Scientist: The target is chemotaxis protein CheW from Chroococcales: MKNTLVKSNAASVQQGSRSDRIASVKMIVFTVGTFNLALPIEIVYKVLNQIPVYGSGLNGVGIAHVGDLEVTVIDLHRQLFQSSIINETAKKGYLLILHSKSTDLYGIPVASVPVLMDLPLASIRVLPESYRSGDILQMATHVCYLPEEEPPLTIFLVNPEQMLQS

The starting minibinder is: QNSRKQRLRELLEQLKRQFDKFMKKFFSRGDGDATEFDFDPGDTDELWKILFDLVRMMMELDKLAQ

Modelled complex:
Amino acid sequence: MKNTLVKSNAASVQQGSRSDRIASVKMIVFTVGTFNLALPIEIVYKVLNQIPVYGSGLNGVGIAHVGDLEVTVIDLHRQLFQSSIINETAKKGYLLILHSKSTDLYGIPVASVPVLMDLPLASIRVLPESYRSGDILQMATHVCYLPEEEPPLTIFLVNPEQMLQS
Amino acid sequence: QNSRKQRLRELLEQLKRQFDKFMKKFFSRGDGDATEFDFDPGDTDELWKILFDLVRMMMELDKLAQ
């Protein structure tokens, strides 16, 4: 009877670090048009919903106010598909707010909520540079395929500096 | 006008299904547990080219269907 309670000492298994055995990278995954894109979680400032965006001119670059901060809004959907979703995202969408290398904040309007995912490194392949042409292929560096998702997911890992150049 | 955009959306959905089938086969070549096919470095380059062509076609259809 008394020996059955000693097994709690095995709980100090040195935290066997099972996380060390599953090599993965945390990414924020979001949809633009028919494609899933991913960015490192480290550059994400906030994800907010229903944020009004005000135009600053005819070039499709907008401004959003988040507290006292001004966020430069890059309409990635227009950049890739020549159609704006800014008005729709102000009503029913999300603003993915990112740090740039400077102190500036940039926002990407997206129709669906961005999802934090652990992407297994074994599921990620480097895109060869020799075939990269076109807007999305120009900004992507890797592709990830997750067959266990329903439906299966193909995710392009993008360079944030390339994505934010408009 | 609407009927043309509807046909374009249907074509986009067909292409997306073909892309998903391609991706399933393409990634089964990984270093995981299964070698579903004999790989050849030359075949790998050709498969990358096919992948990029499919992506470009989906982008163009998505633009036209907006």

Colleague: All structures and outcomes here are computed predictions, with no experimental confirmation.

Scientist: The first design is F52R+V55I+R56T, in the binder's second helix. Phe52 rests on target Leu127, Pro128, Tyr131 and Leu137, and Val55 on target Phe35, Leu137 and Phe156. Arg56 hydrogen-bonds to target Tyr131 and Ser133. Does this favour binding or disfavour it?

Colleague: It strongly disfavours it in the prediction. Ile55 keeps the same partners, but Arg52 retains only target Leu137, and Thr56 has no lasting contact. Putting a charge on a hydrophobic patch is a plausible cause, though the substitutions aren't separated.

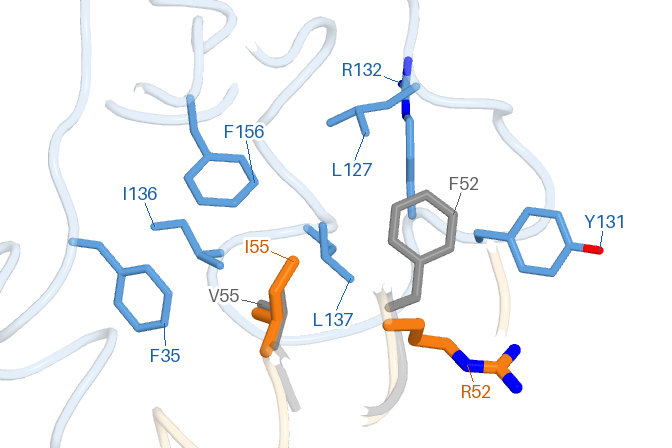
V55I and F52R, with old side chains gray, new ones orange, and target residues including Phe35, Tyr131 and Leu137 blue. The close-ups each come from a single predicted structure, whose polar contacts are dashed; only those that persist from model to model count as bonds in the text.

Scientist: E36D+F37Y+D62Q changes two binder loop residues without stable target contacts, plus Asp62 in helix two, which hydrogen-bonds to target Thr34 and touches Phe81. Does this variant hold on more tightly?

Colleague: Seemingly yes, as modelled, and it becomes the parent sequence. Gln62 keeps target Phe81 and the bond to Thr34's backbone, and adds Gly33. A neutral amide may suit that aromatic neighbour better than a carboxylate, but the loop substitutions could also contribute.

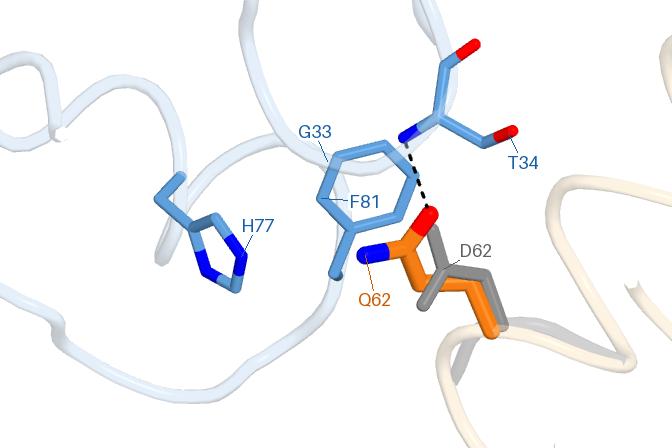
D62Q beside target Gly33, Thr34, His77 and Phe81.

Scientist: In the binder's first helix, Phe19 touches target Thr154, while Asp20 grazes target Tyr145 and Thr154. The binder's terminal Gln66 hydrogen-bonds to target Ser83. How does F19L+D20N+Q66S affect affinity?

Colleague: There is no discernible effect on predicted affinity, so the parent sequence stays. Leu19 still meets target Thr154, while Asn20 and Ser66 only skim the surface. The terminal hydrogen bond appears dispensable.

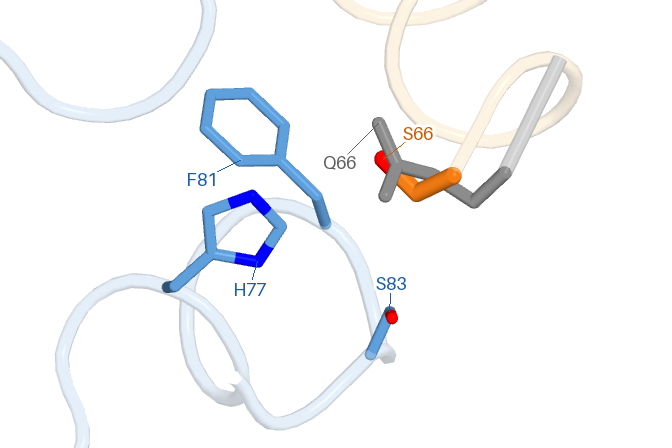
Q66S near target His77, Phe81 and Ser83.

Scientist: In helix one, binder Lys24 leans on target Tyr145 and binder Arg29 has no regular partner. Binder Arg56 bonds to target Tyr131 and Ser133. Gain, loss or no change from K24F+R29K+R56A?

Colleague: No change is predicted, and the design isn't kept. Phe24 makes a backbone hydrogen bond with target Tyr145, while Lys29 and Ala56 make no lasting contact. Arg56's bonds seem to matter little, unless the other substitutions compensate.

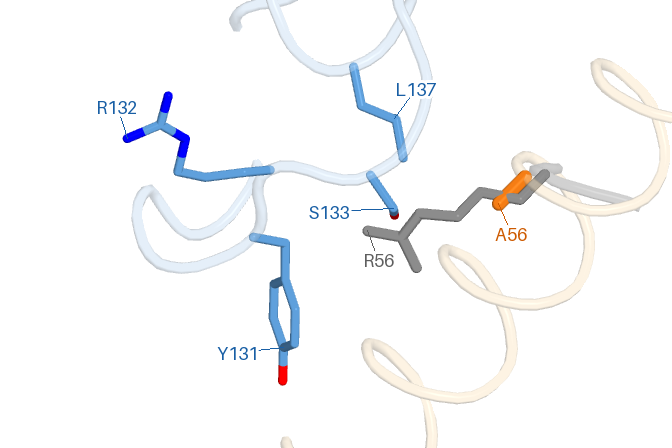
R56A with target Tyr131, Arg132, Ser133 and Leu137.

Scientist: Binder Leu12 and Phe19, in helix one, touch target Thr34 and Thr154 respectively, and the binder's loop residue Asp31 has no firm contact. Is binding favoured by L12E+F19L+D31Y?

Colleague: It is predicted to be disfavoured. Glu12 and Leu19 keep those partners, and Tyr31 brushes target Arg125. The contacts don't explain the drop, though F19L's presence in an earlier neutral design points toward the other two substitutions.

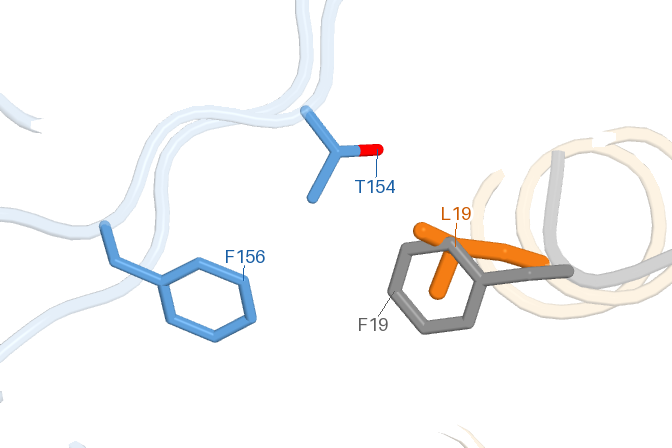
F19L beside target Thr154 and Phe156.

Scientist: K49E reverses a charge in helix two, where Lys49 lies against target Tyr131. Does the grip tighten?

Colleague: Seemingly not; the modelled grip stays similar, and Lys49 is retained. Glu49 lies against the same ring, suggesting that this contact depends on the side chain's carbon stem more than its charge.

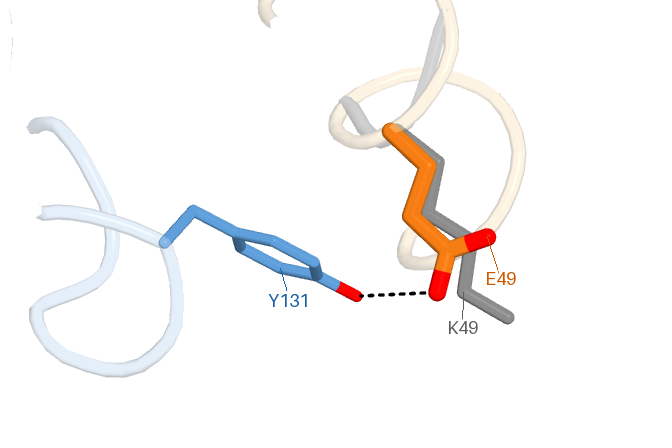
K49E against target Tyr131.

Scientist: Binder Phe27, in helix one, sits against target Arg125, Val143 and Tyr145. In helix two, Met59 contacts target Phe35, Leu80, Phe81, Asp135 and Ile136, and Gln62 meets target Gly33, Thr34 and Phe81. Evaluate the effect of F27Q+M59L+Q62F on affinity.

Colleague: Predicted affinity decreases sharply. The binder can't be placed reliably, so there are no new contacts to read. Losing the ring at 27 or reshaping the side chain at 59 could undo the packing, but no single substitution can be blamed.

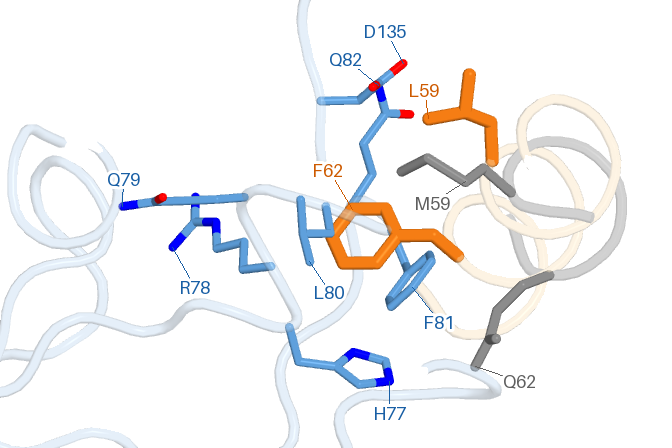
M59L and Q62F, overlaid on the parent's pose, near target His77, Leu80, Phe81 and Asp135.

Scientist: K24P+R29W+W48I replaces binder Lys24, beside target Tyr145, the unengaged Arg29, and Trp48 in helix two, which covers target Arg125 through Pro128 and Val143. Gain, loss or no change?

Colleague: A large predicted loss. Ile48 reaches only target Pro128 and Tyr131, Pro24 still touches target Tyr145, and Trp29 finds no partner. Isoleucine probably can't replace the broad indole surface, and proline may also distort helix one.

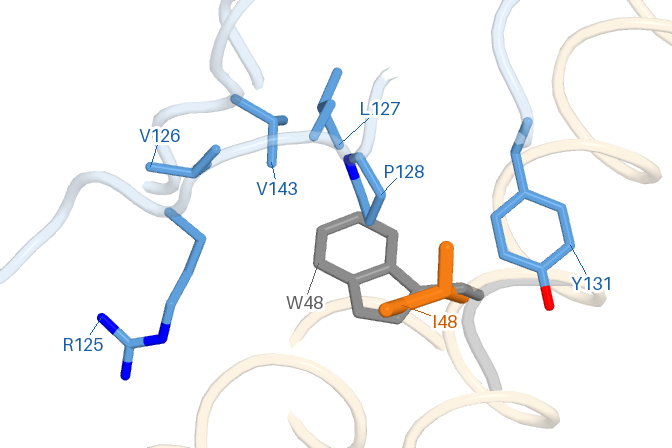
W48I with target Arg125 through Pro128, Tyr131 and Val143.

Scientist: Binder Met23, in helix one, rests on target Tyr145. In helix two, Asp45 grazes target Tyr131 and Arg56 bonds to target Tyr131 and Ser133. Does M23F+D45Y+R56K favour binding or disfavour it?

Colleague: The prediction heavily disfavours it and gives no trustworthy arrangement of the complex. Since an earlier design tolerates alanine at 56, crowding by one of the new rings seems likelier than trouble from lysine.

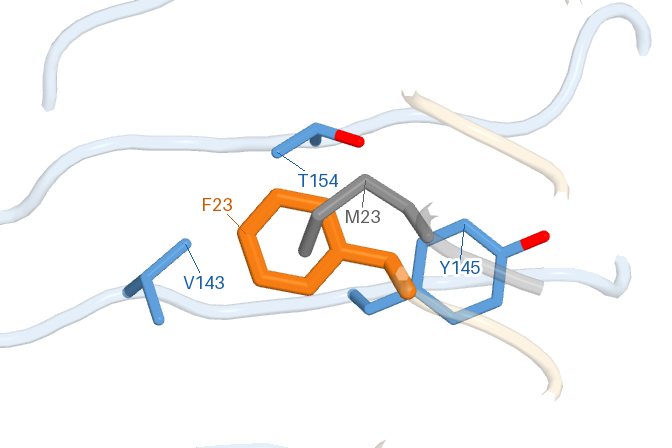
M23F near target Val143, Tyr145 and Thr154.

Scientist: In helix one, binder Lys16 and Lys24 touch target Thr34 and Tyr145 respectively, while binder Met59 nestles among target Phe35, Leu80 and Phe81. Does K16R+K24R+M59P hold on more tightly?

Colleague: Seemingly not; its predicted grip loosens greatly, and its position on the target becomes uncertain. Both arginines preserve charge, so proline is the main suspect: it removes methionine's reach and probably disrupts helix two.

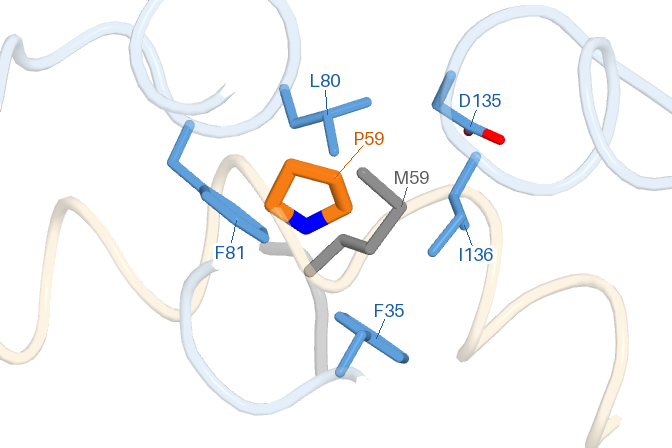
M59P, overlaid on the parent's pose, among target Phe35, Leu80, Phe81, Asp135 and Ile136.

Scientist: Binder Asp20 makes only glancing contact with target Tyr145 and Thr154. What does D20I do to affinity?

Colleague: Nothing discernible in the prediction, so it isn't carried forward. Ile20 settles against target Pro152, but this small hydrophobic contact may be too peripheral to matter.

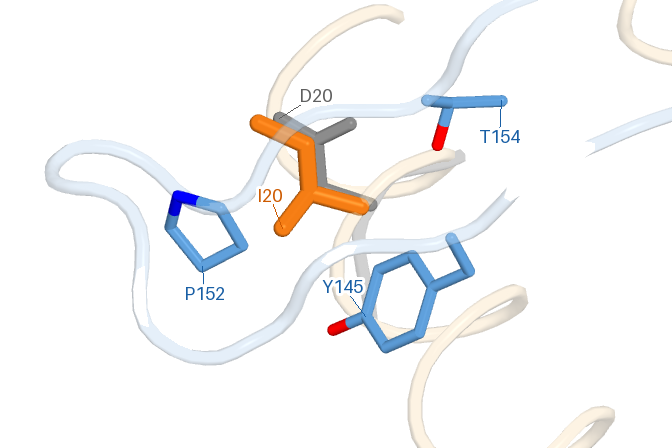
D20I beside target Tyr145, Pro152 and Thr154.

Scientist: Binder Phe27 contacts target Arg125, Val143 and Tyr145. Binder Lys49 and Phe52 share target Tyr131, with Phe52 also covering target Leu127, Pro128 and Leu137. Gain, loss or no change from F27L+K49V+F52H?

Colleague: A predicted loss. Leu27 keeps only target Tyr145, Val49 moves to target Ser130, and His52 meets target Tyr131, Gly134 and Ile136. The smaller leucine and more polar histidine probably fill the two phenylalanine sites less well.

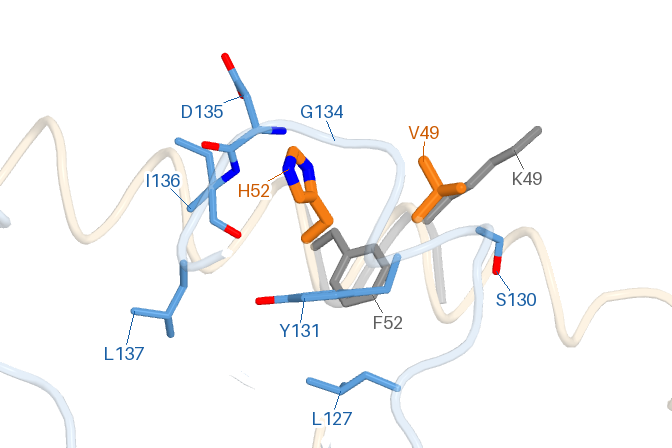
F52H and K49V near target Leu127, Ser130, Tyr131, Gly134 and Ile136.

Scientist: F27G alone removes the binder ring that lies on target Arg125, Val143 and Tyr145. Is binding favoured or disfavoured?

Colleague: Strongly disfavoured, by prediction, with no dependable placement of the binder. This isolates position 27 as important. Glycine offers no side chain for packing, and its flexibility may also fray the helix.

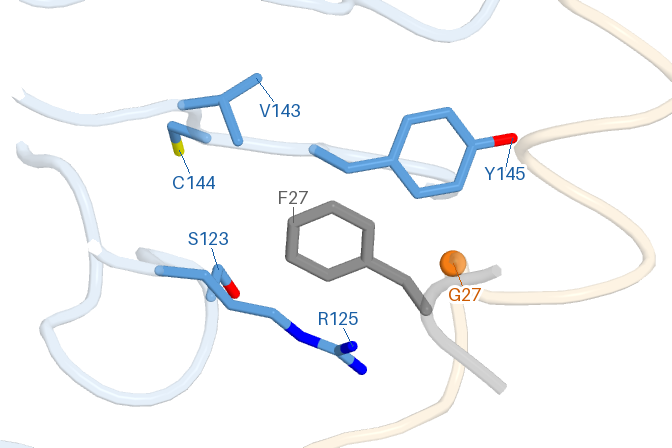
F27G, overlaid on the parent's pose, with target Ser123, Arg125, Val143, Cys144 and Tyr145.

Scientist: Binder Gln62 touches target Gly33 and Phe81 and hydrogen-bonds to the backbone of target Thr34. Does the Q62F variant hold on more tightly?

Colleague: Seemingly yes, in the prediction, and it becomes the parent sequence. Phe62 gives up the hydrogen bond but lies against target Gly33, Thr34, His77 and Phe81. Aromatic packing apparently outweighs that bond. This also suggests that the trouble with F27Q+M59L+Q62F involves its other substitutions.

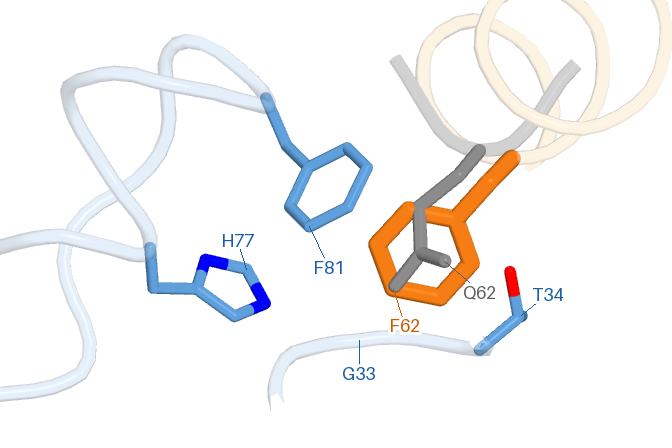
Q62F among target Gly33, Thr34, His77 and Phe81.

Scientist: In this parent sequence, binder Asp45 touches and hydrogen-bonds to target Tyr131. Evaluate the effect of D45R on affinity.

Colleague: Computed affinity is about the same, so Asp45 stays. Arg45 makes both kinds of contact too, suggesting that the tyrosine accepts a polar partner of either charge.

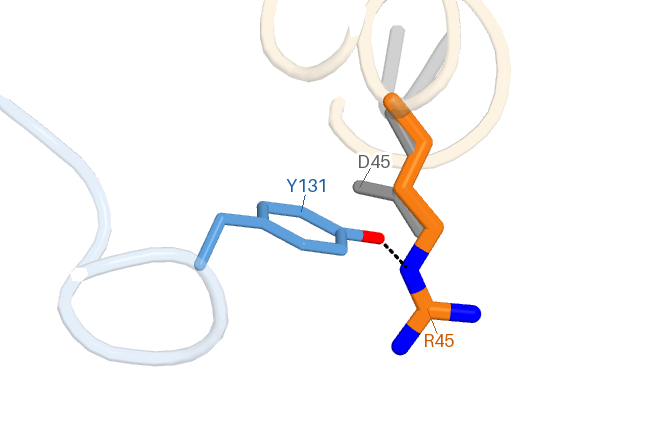
D45R beside target Tyr131.

Scientist: Binder Phe52 covers target Leu127, Pro128, Tyr131 and Leu137. Binder Met59 meets target Phe35, Leu80, Phe81 and Asp135, and binder Phe62 adjoins target His77 and Phe81. Gain, loss or no change from F52Q+M59K+F62Q?

Colleague: A large loss is predicted. Gln52 bonds to target Ser133 but loses Leu127 and Pro128. Lys59 forms a salt bridge with target Asp135 but loses Leu80. Gln62 regains the bond to target Thr34 but loses His77. The new polar bonds apparently can't repay the lost packing and the cost of shedding water.

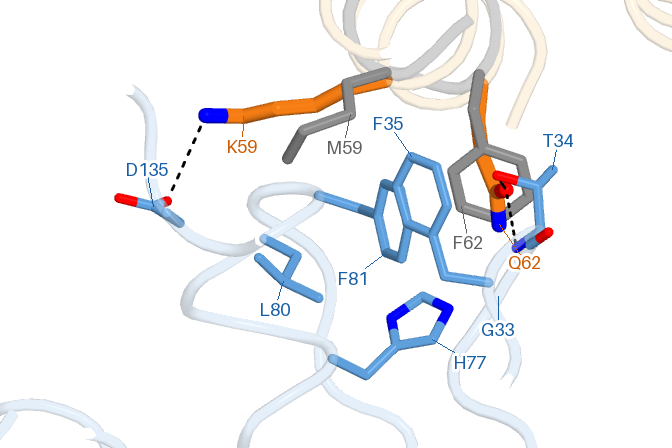
M59K and F62Q with target Thr34, Phe35, His77, Leu80, Phe81 and Asp135.

Scientist: Which design comes out best overall?

Colleague: The one carrying E36D+F37Y+D62F relative to the start, over which it is predicted to bind far better: QNSRKQRLRELLEQLKRQFDKFMKKFFSRGDGDATDYDFDPGDTDELWKILFDLVRMMMELFKLAQ

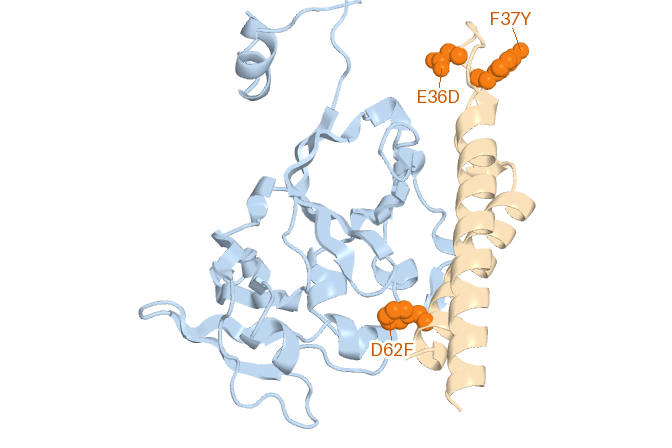
The whole final complex, with the target pale blue, the binder pale orange and side chains that differ from the start as orange spheres.

Scientist: What does this target want from a binder?

Colleague: The predictions favour broad hydrophobic packing from both helices. The clearest cases are binder Phe27, against target Arg125, Val143 and Tyr145, and binder Phe62, against target His77 and Phe81, each supported by a single substitution. Combined substitutions suggest keeping binder Trp48 and Phe52 over target Leu127, Pro128 and Tyr131, and the flexible, nonpolar Met59 against target Phe35, Leu80 and Phe81.

Binder positions 45 and 49 accept either charge, position 20 accepts a hydrophobic side chain, and the hydrogen bonds from 56 and 66 look optional. The predictions argue against shrinking the aromatic anchors or making them polar, even in exchange for new hydrogen bonds. Less certainly, they also argue against helical prolines and the pairing of new rings at 23 and 45.